# Nanobody variants against a DUF2188 domain-containing protein

The target was a DUF2188 domain-containing protein from Xanthomonadaceae.

Target sequence: MERTLYCVEPVEPGWQVCVGGKPLEHFRLKVSALCAAETFARIRHDATGEPTGVHMRMLCGDLVMIGRHG

Starting nanobody, numbered sequentially along the chain: EVQLLESGGGLVQPGGSLRLSCAASGFTVSDAQMSWVRQAPGKGPEWVSGIYMRSGTTYYARSVKGRFTISRDNSKNTLYLQMNSLRAEDTAVYYCARIGFSDDSSSPIKYRIYRGQGTLVTVSS

The two are predicted to dock like this:
Amino acid sequence: MERTLYCVEPVEPGWQVCVGGKPLEHFRLKVSALCAAETFARIRHDATGEPTGVHMRMLCGDLVMIGRHG
Amino acid sequence: EVQLLESGGGLVQPGGSLRLSCAASGFTVSDAQMSWVRQAPGKGPEWVSGIYMRSGTTYYARSVKGRFTISRDNSKNTLYLQMNSLRAEDTAVYYCARIGFSDDSSSPIKYRIYRGQGTLVTVSS
């Protein structure tokens, strides 16, 4: 089963949360976007049983795994 | 003040349909992640479905996928759950839930979950 990944990435202005390449929501603060992505990943895992996780896009362009469920 | 008022529950036979409504006030439904949560007698709460605030992208619990549809009507500030092909195991109190996230550097609270009083759905022959 493929892991469903929520990605937090910088945009102008602010921060965007995506899943599967689709934008979900926009936040002014990085911490808000990370909190939302973590909460979305946890709730989706709890609801569906599928493995989920959170990536963050770093300023250098790299994606770093922040957390996962399942 | 955030308020959520669920309605549309009732007694229905297996295979039947119901549409639940959640009238929201004190916020705009498109500005929050909205969800349906249910709690069956003697069991813990279970996330049923959610709709993400701006995108409107949805998810469903495996037990209801293909049978339930979450939607919202932003002009009426109302969230809906269309429940088809109901089964006895769908019997529960259904709650509308709002998930809001702080986006303000001055607040220590990152998110909050609000819910209404619930509406009872009983699926029985």

All structures and effects reported here came from computational prediction, not from measurement.

## Round 1: Y52V and F101I

For Y52V with F101I, predicted binding deteriorated sharply relative to the starting design, which remained the template. Binder Y52, in CDR2, had hydrogen-bonded to target Y6 and rested against target L24 and F40. Binder F101, in CDR3, had covered a largely hydrophobic target patch of F27, C35, A36, T39 and F40. With both rings replaced, the binder could not be placed reliably, and the loss could not be assigned to either mutation.

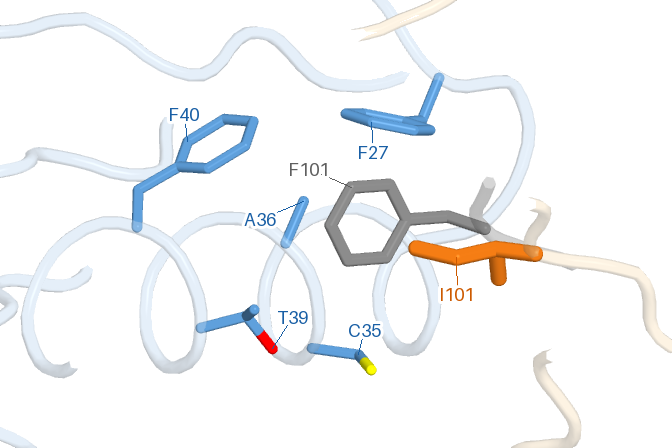
F101I overlaid on the earlier pose beside target F27, C35, A36, T39 and F40, with the old side chain gray, the new one orange and target residues blue. In every panel, a dashed line is a polar contact in that particular model; the discussion ignores those that don't recur across predictions.

## Round 2: Q33L, Y52A and Y111L

Introducing Q33L, Y52A and Y111L greatly lowered predicted binding, and the template was kept. Binder Q33, in CDR1, had touched target F40, while Y111, in CDR3, had lain against target T39 and hydrogen-bonded to target R42. No dependable complex emerged. Alanine and leucine could not supply the tyrosines' hydrogen bonds, which may have contributed.

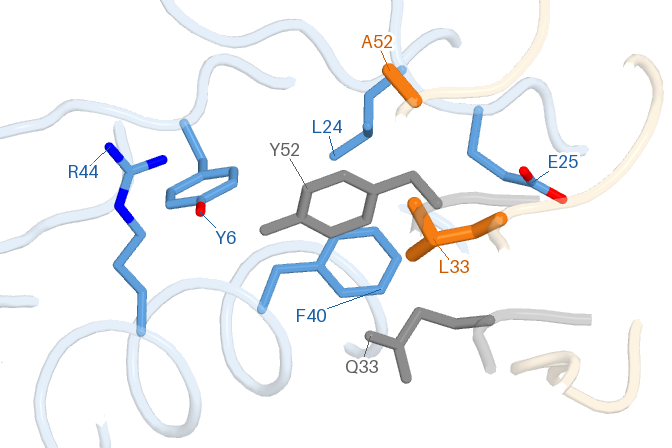
Y52A and Q33L with target Y6, L24, E25, F40 and R44.

## Round 3: Q33T

In the Q33T variant, the binder's modelled hold on the target was stronger. Threonine kept the contact with target F40 and added hydrogen bonds to target E25 from its side chain and backbone. Binder R98 also gained a salt bridge with that glutamate. A polar side chain more compact than glutamine probably fitted this site better. The variant became the template.

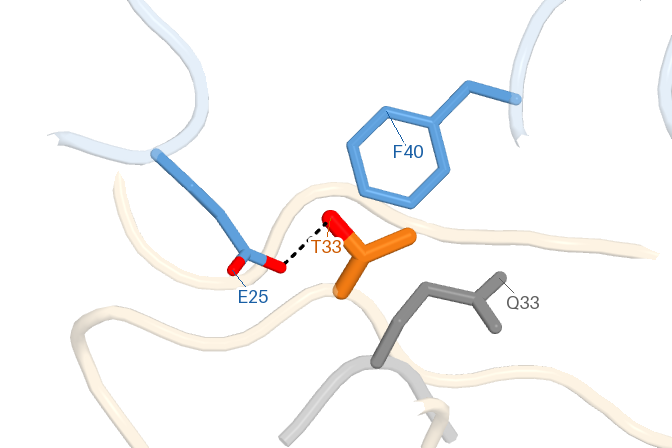
Q33T with target E25 and F40.

## Round 4: D103G and S105A

Binding-wise, the D103G and S105A variant was predicted to be impaired, and it was set aside. Binder D103, in CDR3, had hydrogen-bonded to target S32 and the backbone of target R28 and L29, whereas glycine only grazed L29. Binder position 105 made little contact before or after. Binder I109 gained contact with target S32, but S102 lost its hydrogen bond there, and I99 left target T39. Loss of the aspartate's network was the likelier cause.

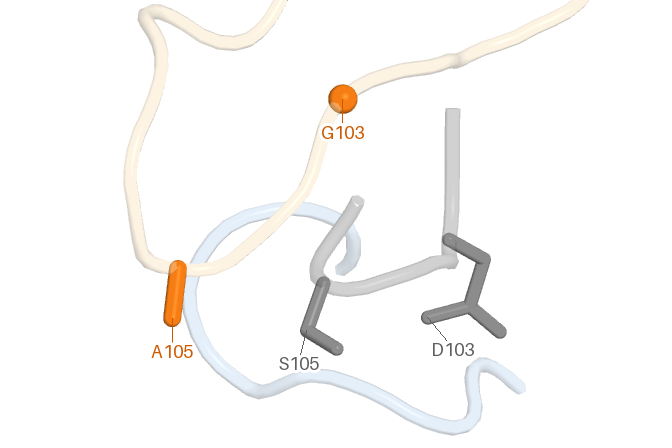
D103G and S105A, with the old binder overlaid on the new pose.

## Round 5: T33V

For T33V, predicted binding deteriorated severely relative to the template, which was retained. Binder T33 had hydrogen-bonded to target E25 and touched target F40, but the variant had no credible placement. Valine is close to threonine in shape and lacks its hydroxyl, so the result suggested that a wholly nonpolar side chain was ill suited beside the glutamate.

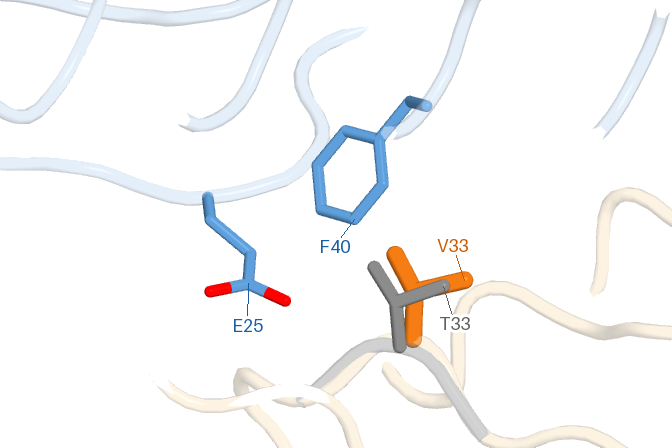
T33V overlaid on the earlier pose, with target E25 and F40.

## Round 6: I99L and F101W

Introducing I99L and F101W into CDR3 was predicted to lower binding substantially, so neither was kept. Tryptophan reached the same target residues as phenylalanine, but leucine gave up the contact with target T39 and only brushed F40 and I43. Despite new CDR2 contacts, target E25 lost its salt bridge with binder R98 and its hydrogen bond with the backbone of binder T33. The larger ring or the altered branching may have shifted the binder.

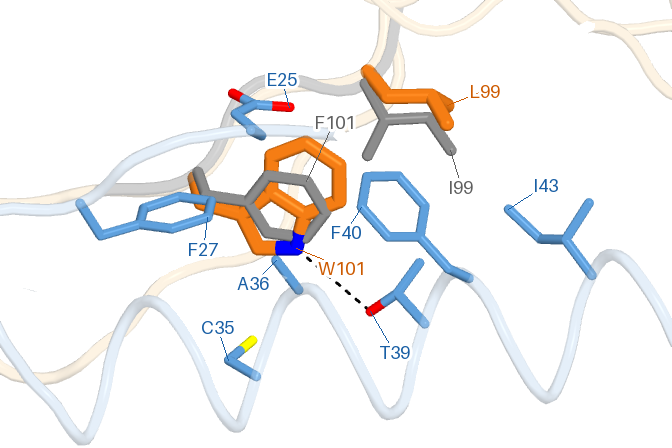
F101W and I99L with target E25, F27, C35, A36, T39, F40 and I43.

## Round 7: R98F and D103S

In the R98F and D103S variant, the computed hold on the target was far weaker, and the template stood. The model found no trustworthy arrangement. Phenylalanine could not replace the salt bridge from binder R98 to target E25, and serine was probably too short to reproduce the bonds from binder D103 to target R28, L29 and S32.

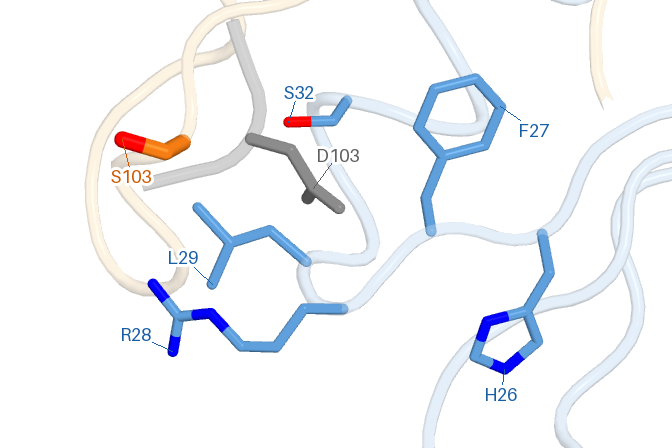
D103S overlaid on the earlier pose, with target H26, F27, R28, L29 and S32.

## Round 8: T33Q, Y52E and D103G

In predicted binding, the T33Q, Y52E and D103G variant was heavily impaired, and it was dropped. The mutations replaced side chains that had hydrogen-bonded to target E25, Y6 and S32, respectively, and Y52E put a charge where a ring had met target L24. The resulting complex was too uncertain to show which change mattered most.

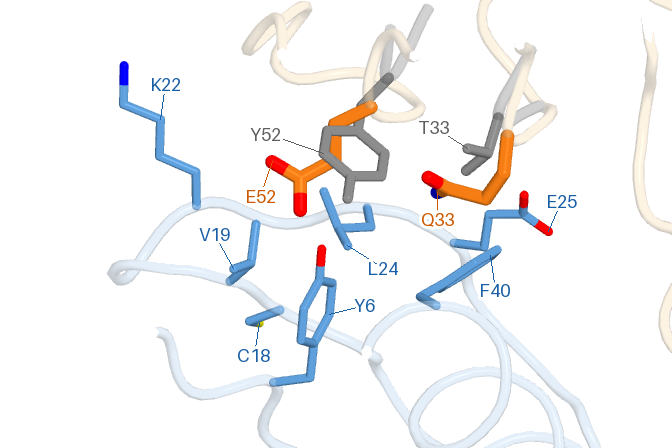
Y52E and T33Q overlaid on the earlier pose, with target residues including Y6, L24, E25 and F40.

## Round 9: F101Y, I109L and K110R

For F101Y, I109L and K110R, all in CDR3, predicted binding fell far below that of the template, which stayed in place. Binder I109 had sat against target V31 and C35, while K110 had no stable contact. No reliable pose was obtained. A hydroxyl on the hydrophobic patch beneath binder position 101, or a reshaped side chain at 109, could have spoiled the fit.

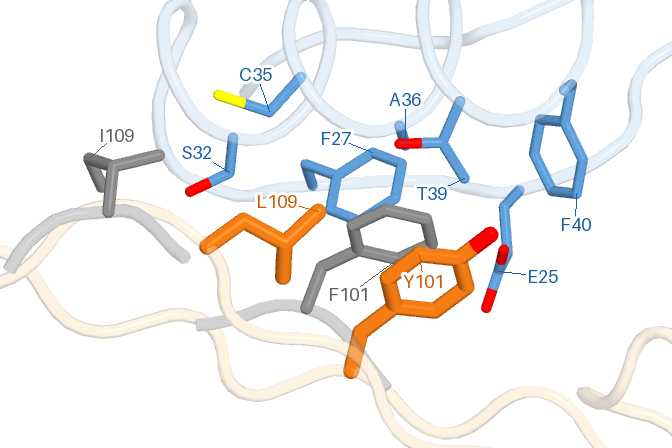
F101Y and I109L with target residues including F27, S32, C35, T39 and F40.

## Round 10: F101V

Introducing F101V left predicted binding essentially intact. Valine kept contact with target F27, C35 and A36 and added S32, but no longer reached T39 or F40. Binder I99 moved from target T39 to F40 and I43, and framework residue W47 gained target A47. This repacking may have offset the missing ring. Without a clear gain, the template kept F101.

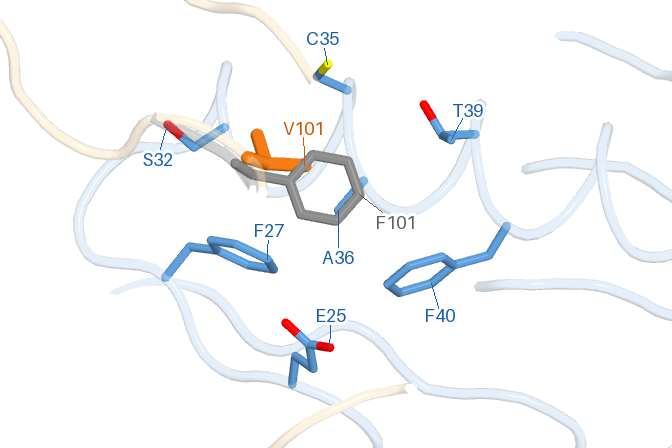
F101V with target E25, F27, S32, C35, A36, T39 and F40.

## Round 11: T33Y

In the T33Y variant, the binder's predicted hold was much weaker, and T33 was retained. Tyrosine still touched target F40 but made no hydrogen bond to target E25. Binder Y59 also lost target T48, and binder I99 lost target T39. These wider losses suggested that the long phenol side chain was too bulky for the site.

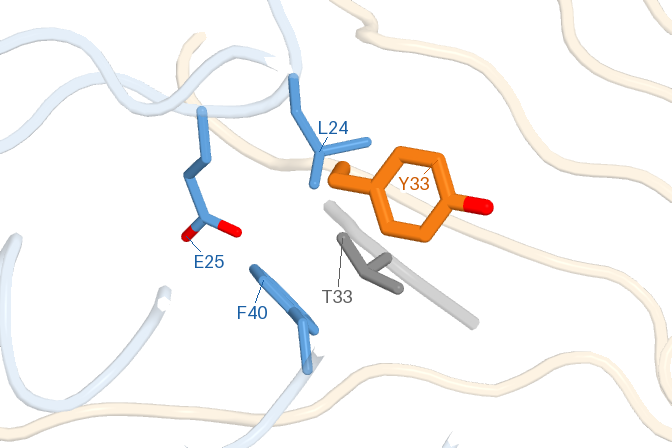
T33Y with target L24, E25 and F40.

## Round 12: V29F, T57I and F101V

Binding-wise, the V29F, T57I and F101V variant was predicted to be improved, and it became the template. In CDR2, I57 settled against target K22, which threonine had scarcely reached. Binder V101 made the same contacts as in round 10, and CDR1 position 29 had no lasting target contact with either residue.

Binder W47 gained target A47, Y52 gained target F40, and R62 hydrogen-bonded to the backbone of target T48. Binder R98 lost its salt bridge, and I99 left target T39. Because F101V alone had been neutral, the gain probably involved another mutation, plausibly through isoleucine meeting the lysine's aliphatic stem, although neither T57I nor V29F was tested alone.

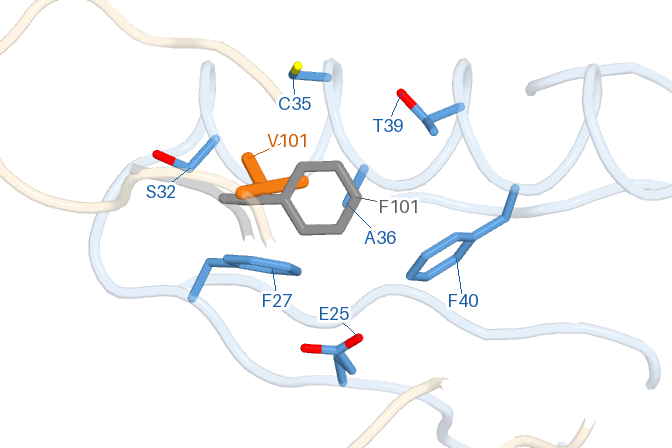
F101V in the triple variant, with target residues including F27, S32, C35 and A36.

## Round 13: M53S and Y111K

For M53S with Y111K, computed binding deteriorated relative to the template, and neither was adopted. In CDR2, S53 hydrogen-bonded to the backbone of target L24, where methionine had made no consistent contact, and binder R54 and S55 engaged target P23. Binder K111 touched target C35 and T39 but lost the hydrogen bond to target R42. Binder W47 also left target A47, and V101 left target F27. A positive charge near the arginine may have helped outweigh the CDR2 gains.

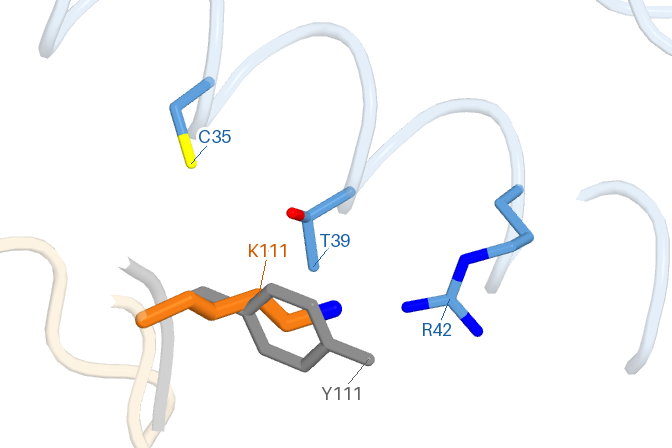
Y111K with target C35, T39 and R42.

## Round 14: D31E, S55T and D103Q

Introducing D31E, S55T and D103Q lowered predicted binding, leaving the template unchanged. Binder positions 31 and 55 stayed at the fringe of the interface. Binder Q103 only skimmed target F27, R28 and S32, without the aspartate's hydrogen bonds. A short carboxylate, a good acceptor for backbone amides, probably suited this target loop better than a longer, neutral side chain.

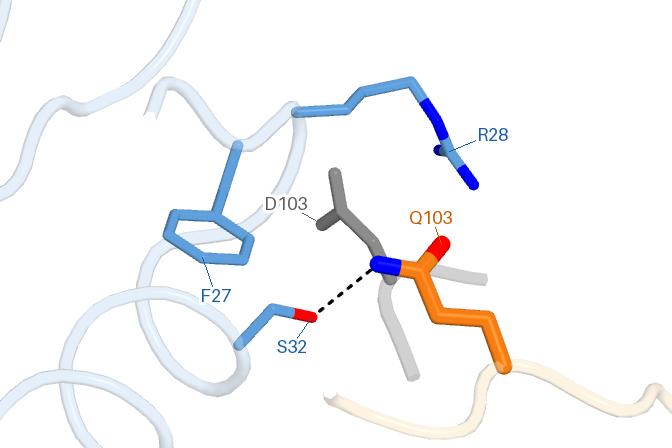
D103Q with target F27, R28 and S32, the old binder overlaid on the new pose.

## Round 15: T33H and G100A

In the T33H and G100A variant, the modelled hold on the target was stronger, and both mutations entered the template. Histidine kept the contact with target F40 but lost the hydrogen bond to target E25, so that bond was dispensable here. Binder position 100 had no persistent target contact before or after. The contacts did not explain the gain; a compact polar ring at 33 or a stiffer CDR3 might have contributed.

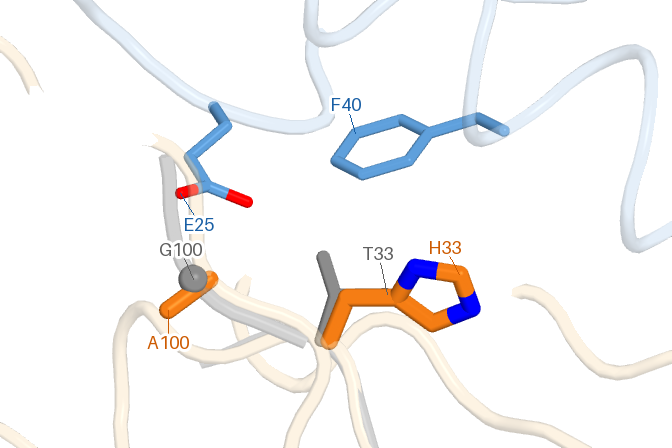
T33H and G100A with target E25 and F40.

## Round 16: Y52L and S105M

In terms of predicted binding, the Y52L and S105M variant was severely impaired, and it was not carried forward. Leucine kept contact with target L24 but lost target F40 and Y6, including the hydrogen bond. Binder M105 touched target L29 as serine had, and M53 gained target L24, E25 and F40. The missing tyrosine was therefore the more probable cause.

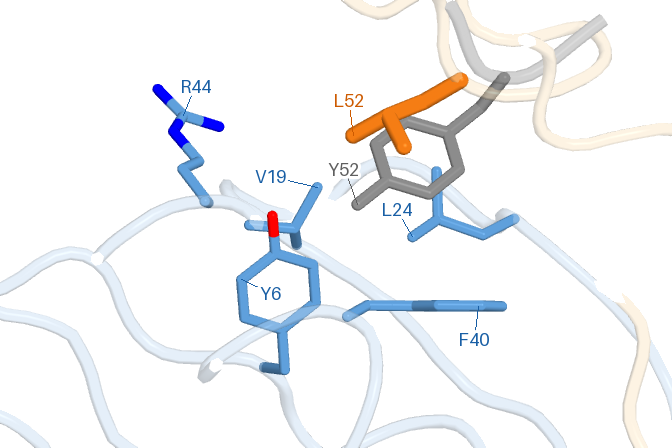
Y52L with target Y6, V19, L24, F40 and R44.

## Round 17: Y52S and V101F

For Y52S with V101F, predicted binding deteriorated steeply relative to the template, which was kept. Serine retained only a faint contact with target L24. Phenylalanine again reached target T39 and F40, while binder I99 lost F40. Binder H33 and M53 gained target L24 and E25, respectively. Since both residues at 101 had performed alike in round 10, the loss more likely arose from Y52S.

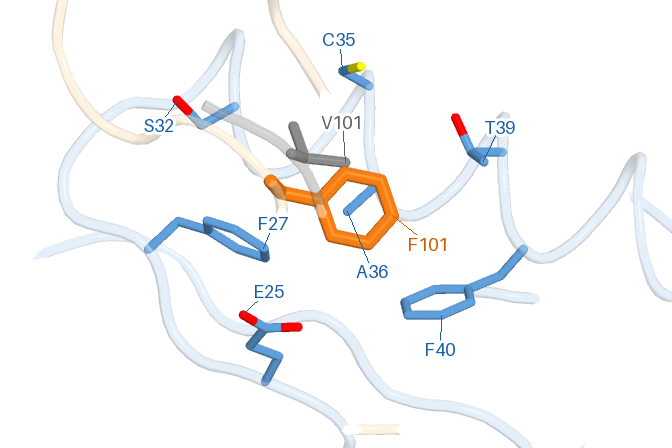
V101F with target E25, F27, S32, C35, A36, T39 and F40.

## The design with V29F, Q33H, T57I, G100A and F101V

The round 15 variant was the best overall, with a confidently modelled interface and far better predicted binding than the starting design.

Final sequence: EVQLLESGGGLVQPGGSLRLSCAASGFTFSDAHMSWVRQAPGKGPEWVSGIYMRSGITYYARSVKGRFTISRDNSKNTLYLQMNSLRAEDTAVYYCARIAVSDDSSSPIKYRIYRGQGTLVTVSS

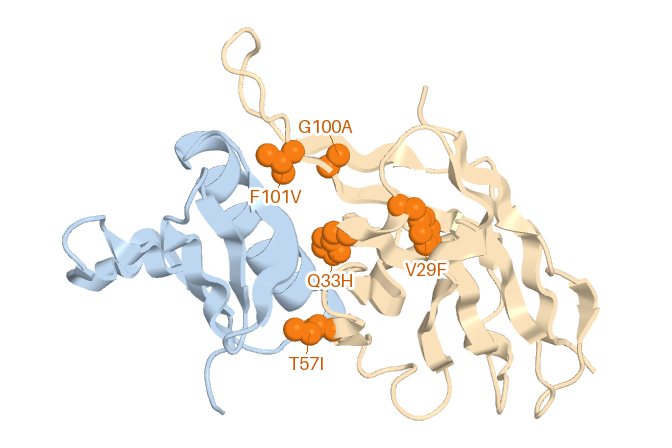
The whole final complex, with the target pale blue, the binder pale orange and side chains that differ from the start as orange spheres.

The predictions favored a hydrophobic contact along the target helix from V31 to T48, flanked by hydrogen bonds. At binder position 52 they favored tyrosine, which joined target Y6, L24 and F40. At 103 they favored aspartate, for target S32 and the R28–L29 backbone, and at 111 tyrosine, for target T39 and R42. Every variant that replaced one of these fared worse, although each also carried other mutations.

Binder W47, Y59, I99 and I109 supplied nonpolar contacts along the helix, and I57 extended the interface to target V19 and K22. Binder position 101 accepted valine or phenylalanine. Position 33, beside target E25 and F40, did best with a compact polar residue: threonine, or histidine accompanied by G100A.

The predictions argued most directly against valine or tyrosine at binder position 33. On the weaker evidence of combined mutations, they also disfavored losing the tyrosine at 52, tryptophan or tyrosine at 101, neutral replacements at 103, and lysine or leucine at 111.